Mutations in a minibinder designed against ribosomal protein mL53

A helical histidine, able both to pack against side chains and to form hydrogen bonds, marks the site studied here on large ribosomal subunit protein mL53 from Decapoda. The site also takes in neighbouring strands and a loop bearing proline and phenylalanine. All structures and binding outcomes described here are computed, not measured.

Target sequence: MALPFLYHGAITRSAGIFSALAKQCSLLSLKPVKKIEFTFDPFAENAVVVRNALDYFHQGKVRDTNPNCVVKTTIVNDRSESTILVKLVDDKKILFKANNLSTLDILVQYNHLVSSKAKAEESADIAKPKLTKSQKKR

Starting 84-residue minibinder: SSEMRKYLERAKRLADEMRQLSEEEIERSDLNVEFWLTFFRMADKFFKSRRTFEVGFKGMLDMMEGLISVDEFERDLERAIREQ

Predicted complex (target, then binder):
């Protein structure tokens, strides 16, 4: 007997956005990051984008990916654009400017640009099964 | 509310700890991040107006300096919330 109707995933946009945020949050890694700085005026129009990102990055599971990573919040009062500055361990920097970006946009781009490096490195460490004695692991 | 007071008590513990530390020691810790996240989580849950947010923000700054008690801060917030 078939159901009276089929459930279409993401029928509501709010349910879809929560699922997308949860997916991106599960992918977050600070492993390649030396320092991440969240700078915003709490009264600026786009500050909520950056402060919500801060909340996601400070979650215990994310912090546990690199306990030595410095997470810094700078509160300003000049109504300047809210930013997230990511300093990688190789001294490269990635700057996210919150104007015209949602928190989800930032998480997606971060995972593509930064978290992917951690996953590629992890996969490379595993991808030597015939070499049970990896030089990096020794 | 008792839930809001839990946020204020946490903020006070964080502020008290930070006053005992240098700026460099604070930066190496998560204390300042946790202090402000405590405020923003409280604001998201209880604040519905810019005025209430302004009262809360000023209270957090005063708490950093040791200039307001939890009881005083709670009273200020409860008044602002009633008026929003």

Initially, binder helix 2 meets target K35 and K72, helix 3 lies against target R51, L54, D55 and H58, and helix 4 covers target P42 and F43. Each mutant is made from and compared with the template, meaning the best design so far. Mutations always refer to the binder.

(1) F40W, in helix 3, makes the modelled interaction much weaker. The phenylalanine rests against target F40, P42 and R51; tryptophan gives up P42 and reaches L54 instead. The larger ring probably fits this space poorly, and the starting design remains the template.

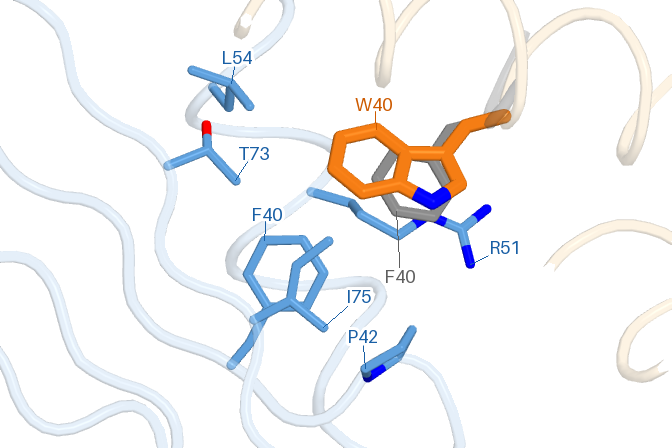
F40W near target F40, P42, R51 and L54, with the old side chain gray, the new one orange and target residues blue. Dashes in these pictures mark polar contacts in a single prediction; the text follows the consensus of the predictions, so the two can differ.

(2) S22P with R28D ranks higher. Loop position 22 makes no lasting target contact in either form. In helix 2, R28 also had none, whereas D28 forms a salt bridge with target K35 and touches V70. Binder E27 trades its salt bridges to target K35 and K72 for a backbone hydrogen bond with T73, and binder V33 leaves target K72. An acid plausibly suits these lysine-bearing strands better than arginine, though the proline may contribute. Both mutations are carried forward.

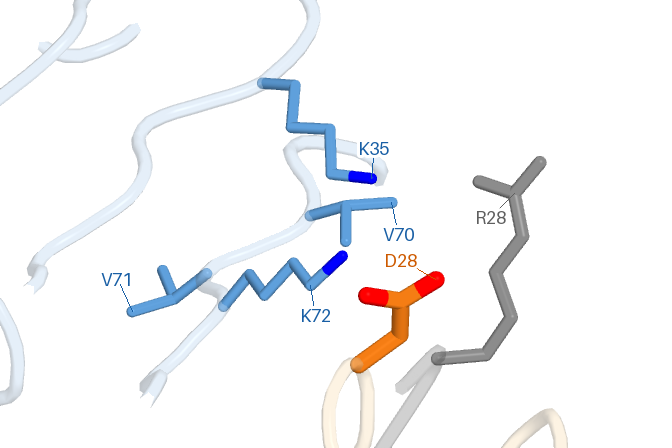
R28D near target K35, V70 and K72, with the old binder superimposed on the new pose.

(3) V33A, in helix 3, strengthens the modelled interaction. Valine touches target L54, H58 and V71 in the template, while alanine reaches only H58; binder D28 also gains contact with target K72. The smaller side chain may let the helix settle more comfortably against the target. A33 joins the template.

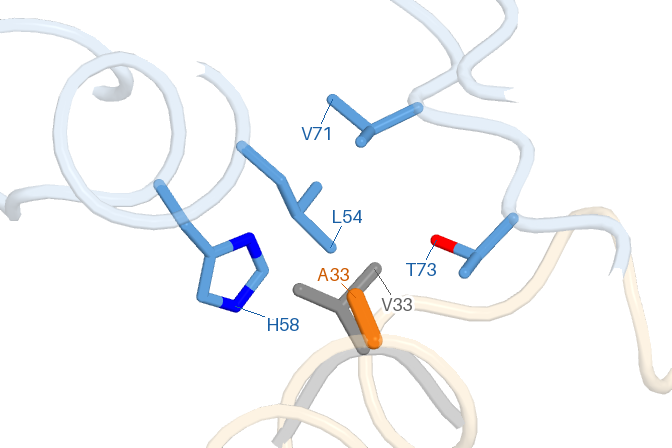
V33A beside target L54, H58 and V71.

(4) E27W with W36F ranks far lower and is discarded. In the template, E27 lies against target K72 and T74 and hydrogen-bonds to T73 and T74, while W36 of helix 3 covers target I75. The mutant cannot be placed reliably on the target, so its contacts offer no explanation and neither mutation can be singled out.

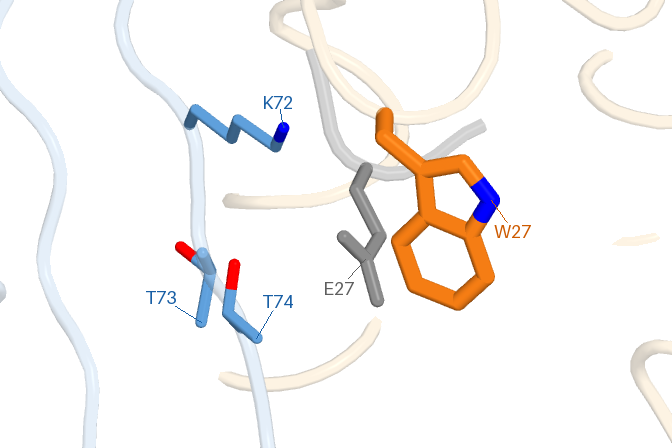
E27W beside target K72, T73 and T74.

(5) With N32S and F53H, the modelled interaction gets much weaker. N32 of helix 3 hydrogen-bonds to the backbone of target T73, which the shorter serine hardly reaches. F53 of helix 4 covers target P42 and F43, whereas the more polar histidine only grazes F43. Either loss could matter, and the template stands.

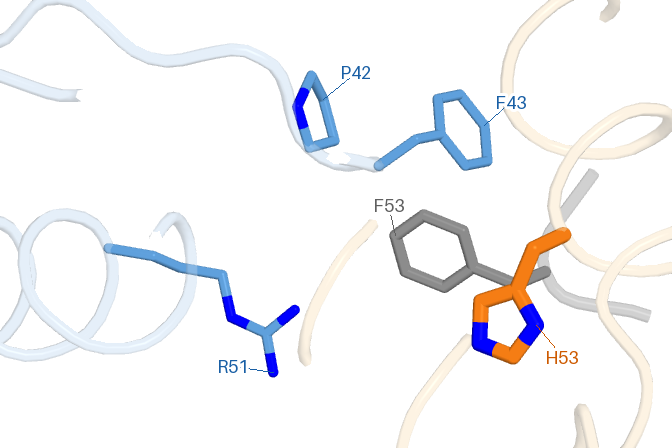
F53H near target P42, F43 and R51.

(6) N32Y alone leaves the ranking about the same and is not kept. Tyrosine replaces the hydrogen bond to target T73 with packing against that residue, perhaps an even exchange. Binder E27 and D28 switch from packing against target K72 to salt bridges with it, and E27 stops packing against target T74.

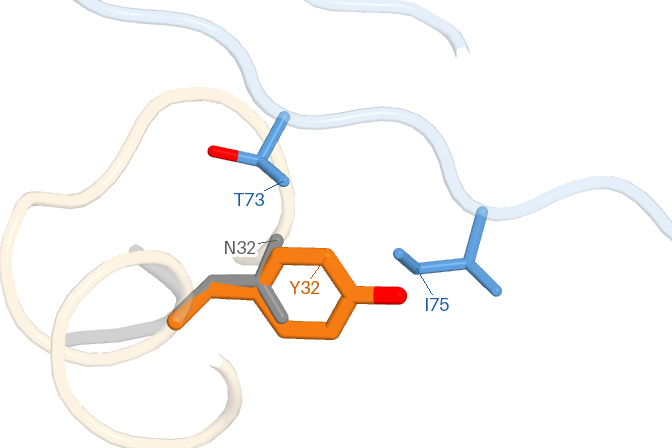
N32Y beside target T73 and I75.

(7) R41H with F53M ranks about level with the template, which is retained. In helix 3, the salt bridge from position 41 to target D55 becomes a hydrogen bond. Methionine at 53 keeps target F43 but loses P42. Each replacement seems to preserve enough of the original chemistry, polar in one case and hydrophobic in the other.

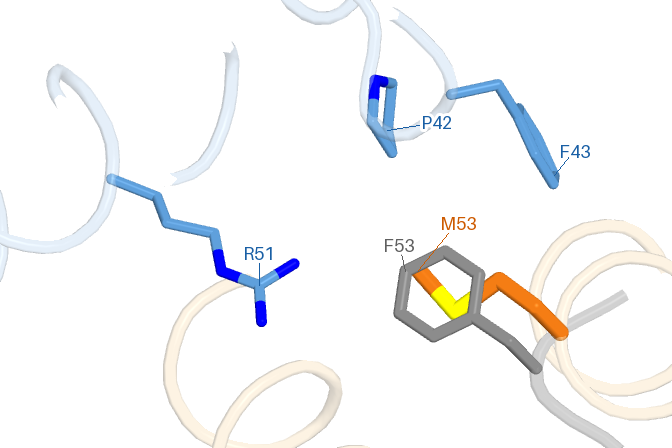
F53M near target P42, F43 and R51.

(8) Combining M18L with N32Y makes the modelled interaction stronger. Tyrosine again exchanges the hydrogen bond to target T73 for packing, and binder D28 loses its contact with target K72. Comparison with mutant 6 points to M18L, at least alongside Y32. Position 18, in helix 1, has no persistent target contact with either side chain, so the effect is presumably indirect, perhaps through the binder's own packing. Both mutations enter the template.

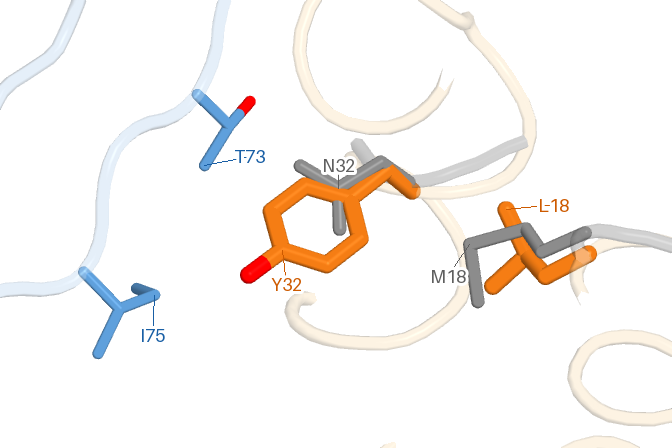
N32Y and M18L, shown with target T73 and I75.

(9) The Y32D, E34Y mutant ranks far lower and is dropped. Position 32 leaves target T73 for a salt bridge with K72. In helix 3, Y34 still leans on target H58 but hydrogen-bonds to R63 instead of the histidine. The binder shifts: its I26 and S29 gain backbone hydrogen bonds to target K72, while its E27 pairs with target K35, losing K72 packing and the hydrogen bonds to T73 and T74. The new contacts apparently do not compensate for the old.

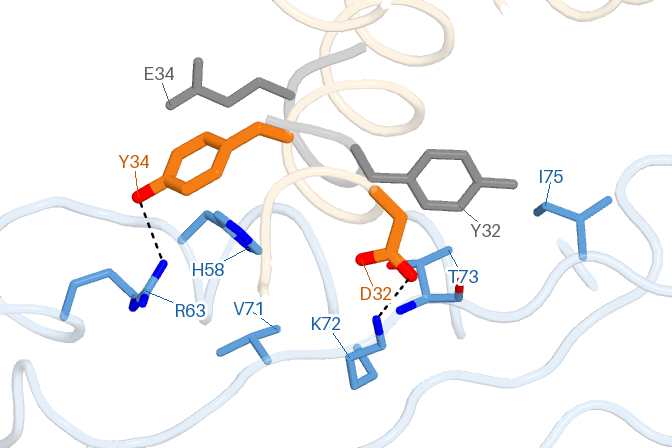
E34Y and Y32D near target H58, R63, K72 and T73.

(10) A33V with R50V weakens the modelled interaction, and neither is kept. Valine at 33 regains target L54 and V71, position 50 in helix 4 loses target F43, and binder E27 no longer packs against target T74. The result agrees with the preference for alanine in mutant 3, although shortening R50 may also carry a cost.

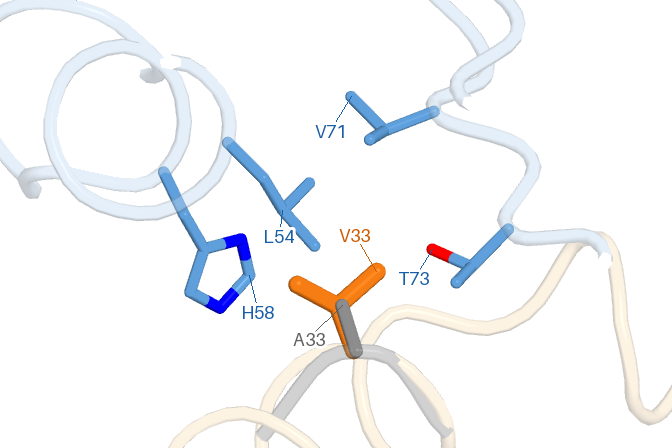
A33V beside target L54, H58 and V71.

(11) E27N with A33E ranks far below the template and is set aside. No dependable binding arrangement emerges for comparison with the old contacts, E27 along target K72 to T74 and A33 on target H58. A long, charged side chain may be ill suited to the partly hydrophobic surroundings of position 33, but its effect cannot be separated from that of E27N.

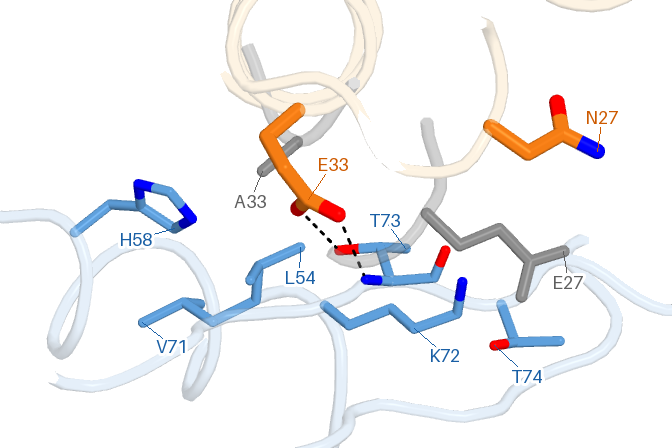
A33E and E27N near target L54, H58, K72 and T74.

(12) E34A leaves the modelled interaction essentially unchanged. Glutamate packs against and hydrogen-bonds to target H58, which alanine merely brushes. Those contacts therefore seem to add little overall. The template keeps E34.

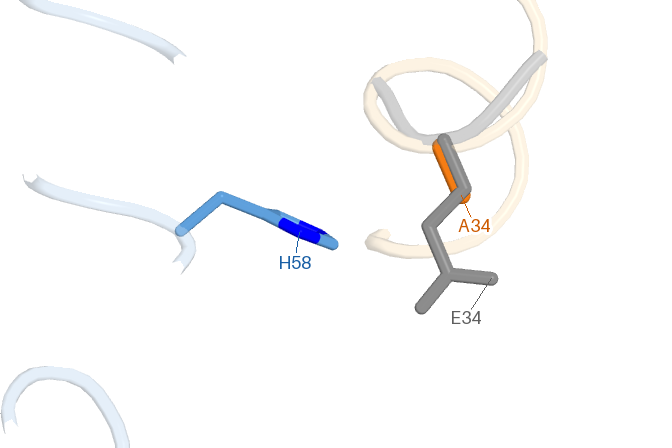
E34A beside target H58.

(13) E27K together with D28Y ranks lower and is not adopted. K27 keeps the backbone hydrogen bond with target T73 but loses K72 and T74. Y28 stays on target V70 and adds packing and a hydrogen bond with K72, at the expense of the K35 salt bridge. Removing both acids and adding a lysine probably worsens the charge match with these strands.

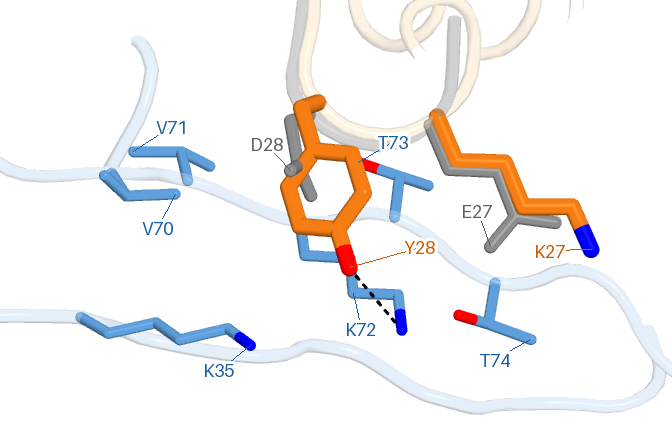
E27K and D28Y near target K35, V70, K72 and T74.

(14) With E27I and F53N, the modelled interaction becomes much weaker, so the template stays. I27 retains target K72 and the backbone bond with T73 but loses T74. N53 keeps target F43 without P42, and binder A33 parts from target H58. Since methionine also lost P42 without evident penalty, asparagine's small size and polarity, or the change at 27, are likelier causes.

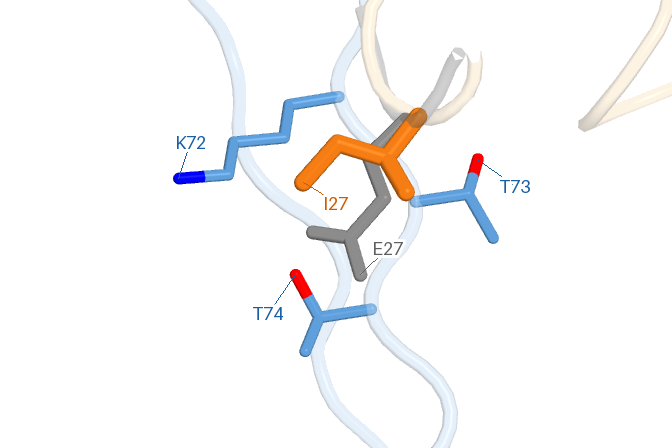
E27I beside target K72, T73 and T74.

(15) L18M with Y32D ranks far lower and is rejected. Position 18 still has no regular target contact, while D32 leaves target T73 to pack and form a salt bridge with K72. The binder moves, bringing its D30 onto target V71; its E27 again pairs with target K35 and loses K72 packing and the hydrogen bonds to T73 and T74. The resemblance to mutant 9 suggests that D32 draws the binder out of position, though losing L18 probably adds to the decline.

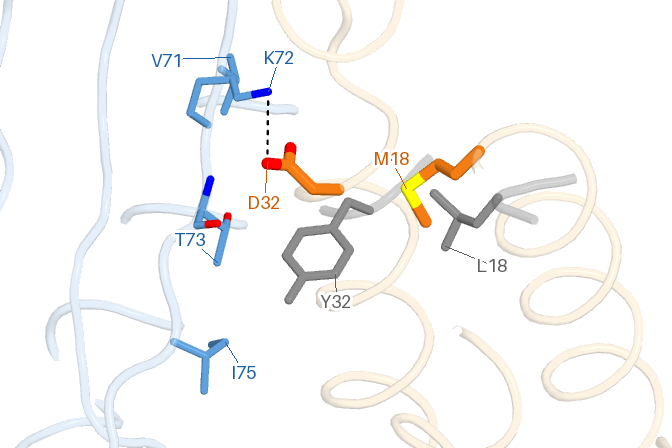
Y32D and L18M, shown with target V71, K72 and T73.

(16) R41K with E54Q makes little difference to the modelled interaction and is not carried forward. Lysine preserves the salt bridge with target D55, and glutamine in helix 4 lies against target F43 as glutamate did. That packing seems not to require a charge.

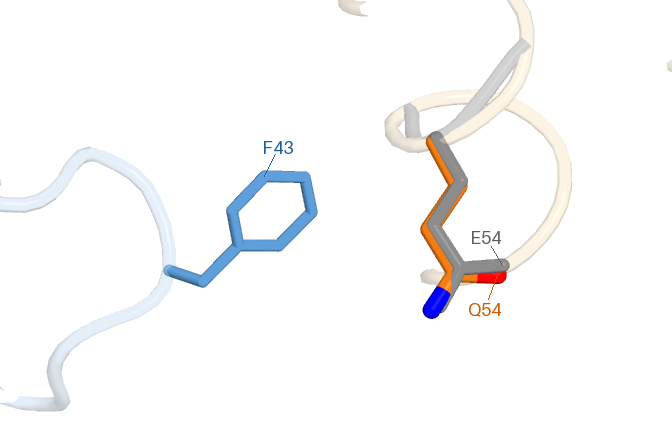
E54Q beside target F43.

(17) F40Y ranks far lower, leaving the template unchanged. Tyrosine touches target F40, P42 and R51 just as phenylalanine does, so the contacts do not explain the result. The added hydroxyl may be crowded or buried without a partner.

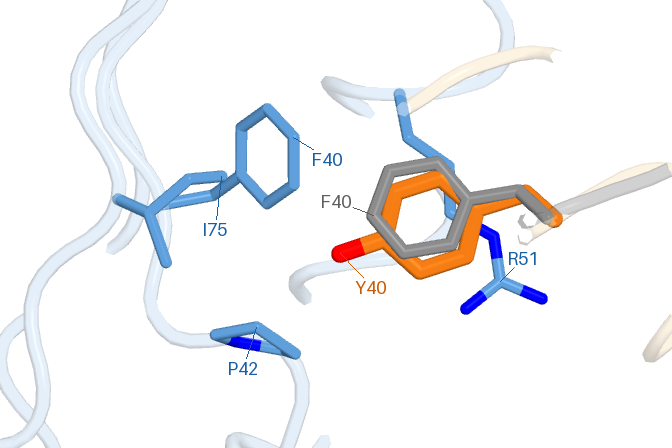
F40Y near target F40, P42 and R51.

The best design is mutant 8, which carries M18L, S22P, R28D, N32Y and V33A. It ranks far above the starting design, and its interface is predicted with confidence.

Final sequence: SSEMRKYLERAKRLADELRQLPEEEIEDSDLYAEFWLTFFRMADKFFKSRRTFEVGFKGMLDMMEGLISVDEFERDLERAIREQ

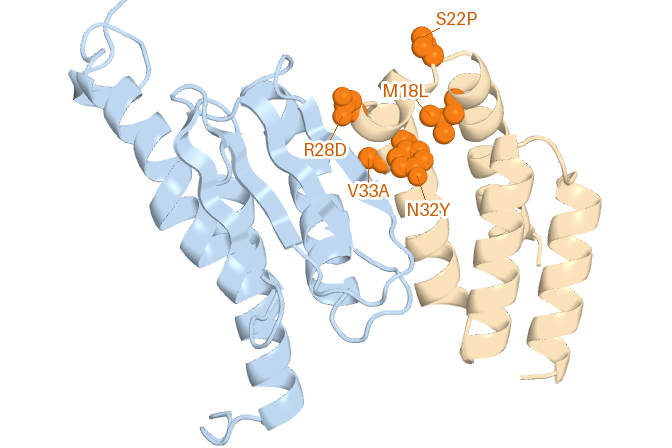
The final complex, with the target pale blue, the binder pale orange and side chains that differ from the start as orange spheres.

The predictions favor a binder with phenylalanine at position 40, against target F40, P42 and R51, and alanine rather than valine at 33, against target H58. Binder W36, L37 and F57 extend the hydrophobic surface, and D30 and D44 pair with target R63 and R51, although none was tested alone. Position 53 appears to need a sizeable hydrophobic side chain over target F43, and position 41 a basic or hydrogen-bonding partner for target D55. Positions 34 and 54 tolerate the changes tried.

Along the target's strands, the predictions favor acids at binder positions 27 and 28, on the evidence of paired mutations, with a backbone hydrogen bond from 27 to target T73. Asparagine or tyrosine suits position 32, and tyrosine with leucine at 18 ranks highest. The clearest things to avoid are tryptophan or tyrosine at 40, followed by aspartate at 32 and, less certainly, glutamate at 33 and polar side chains at 53.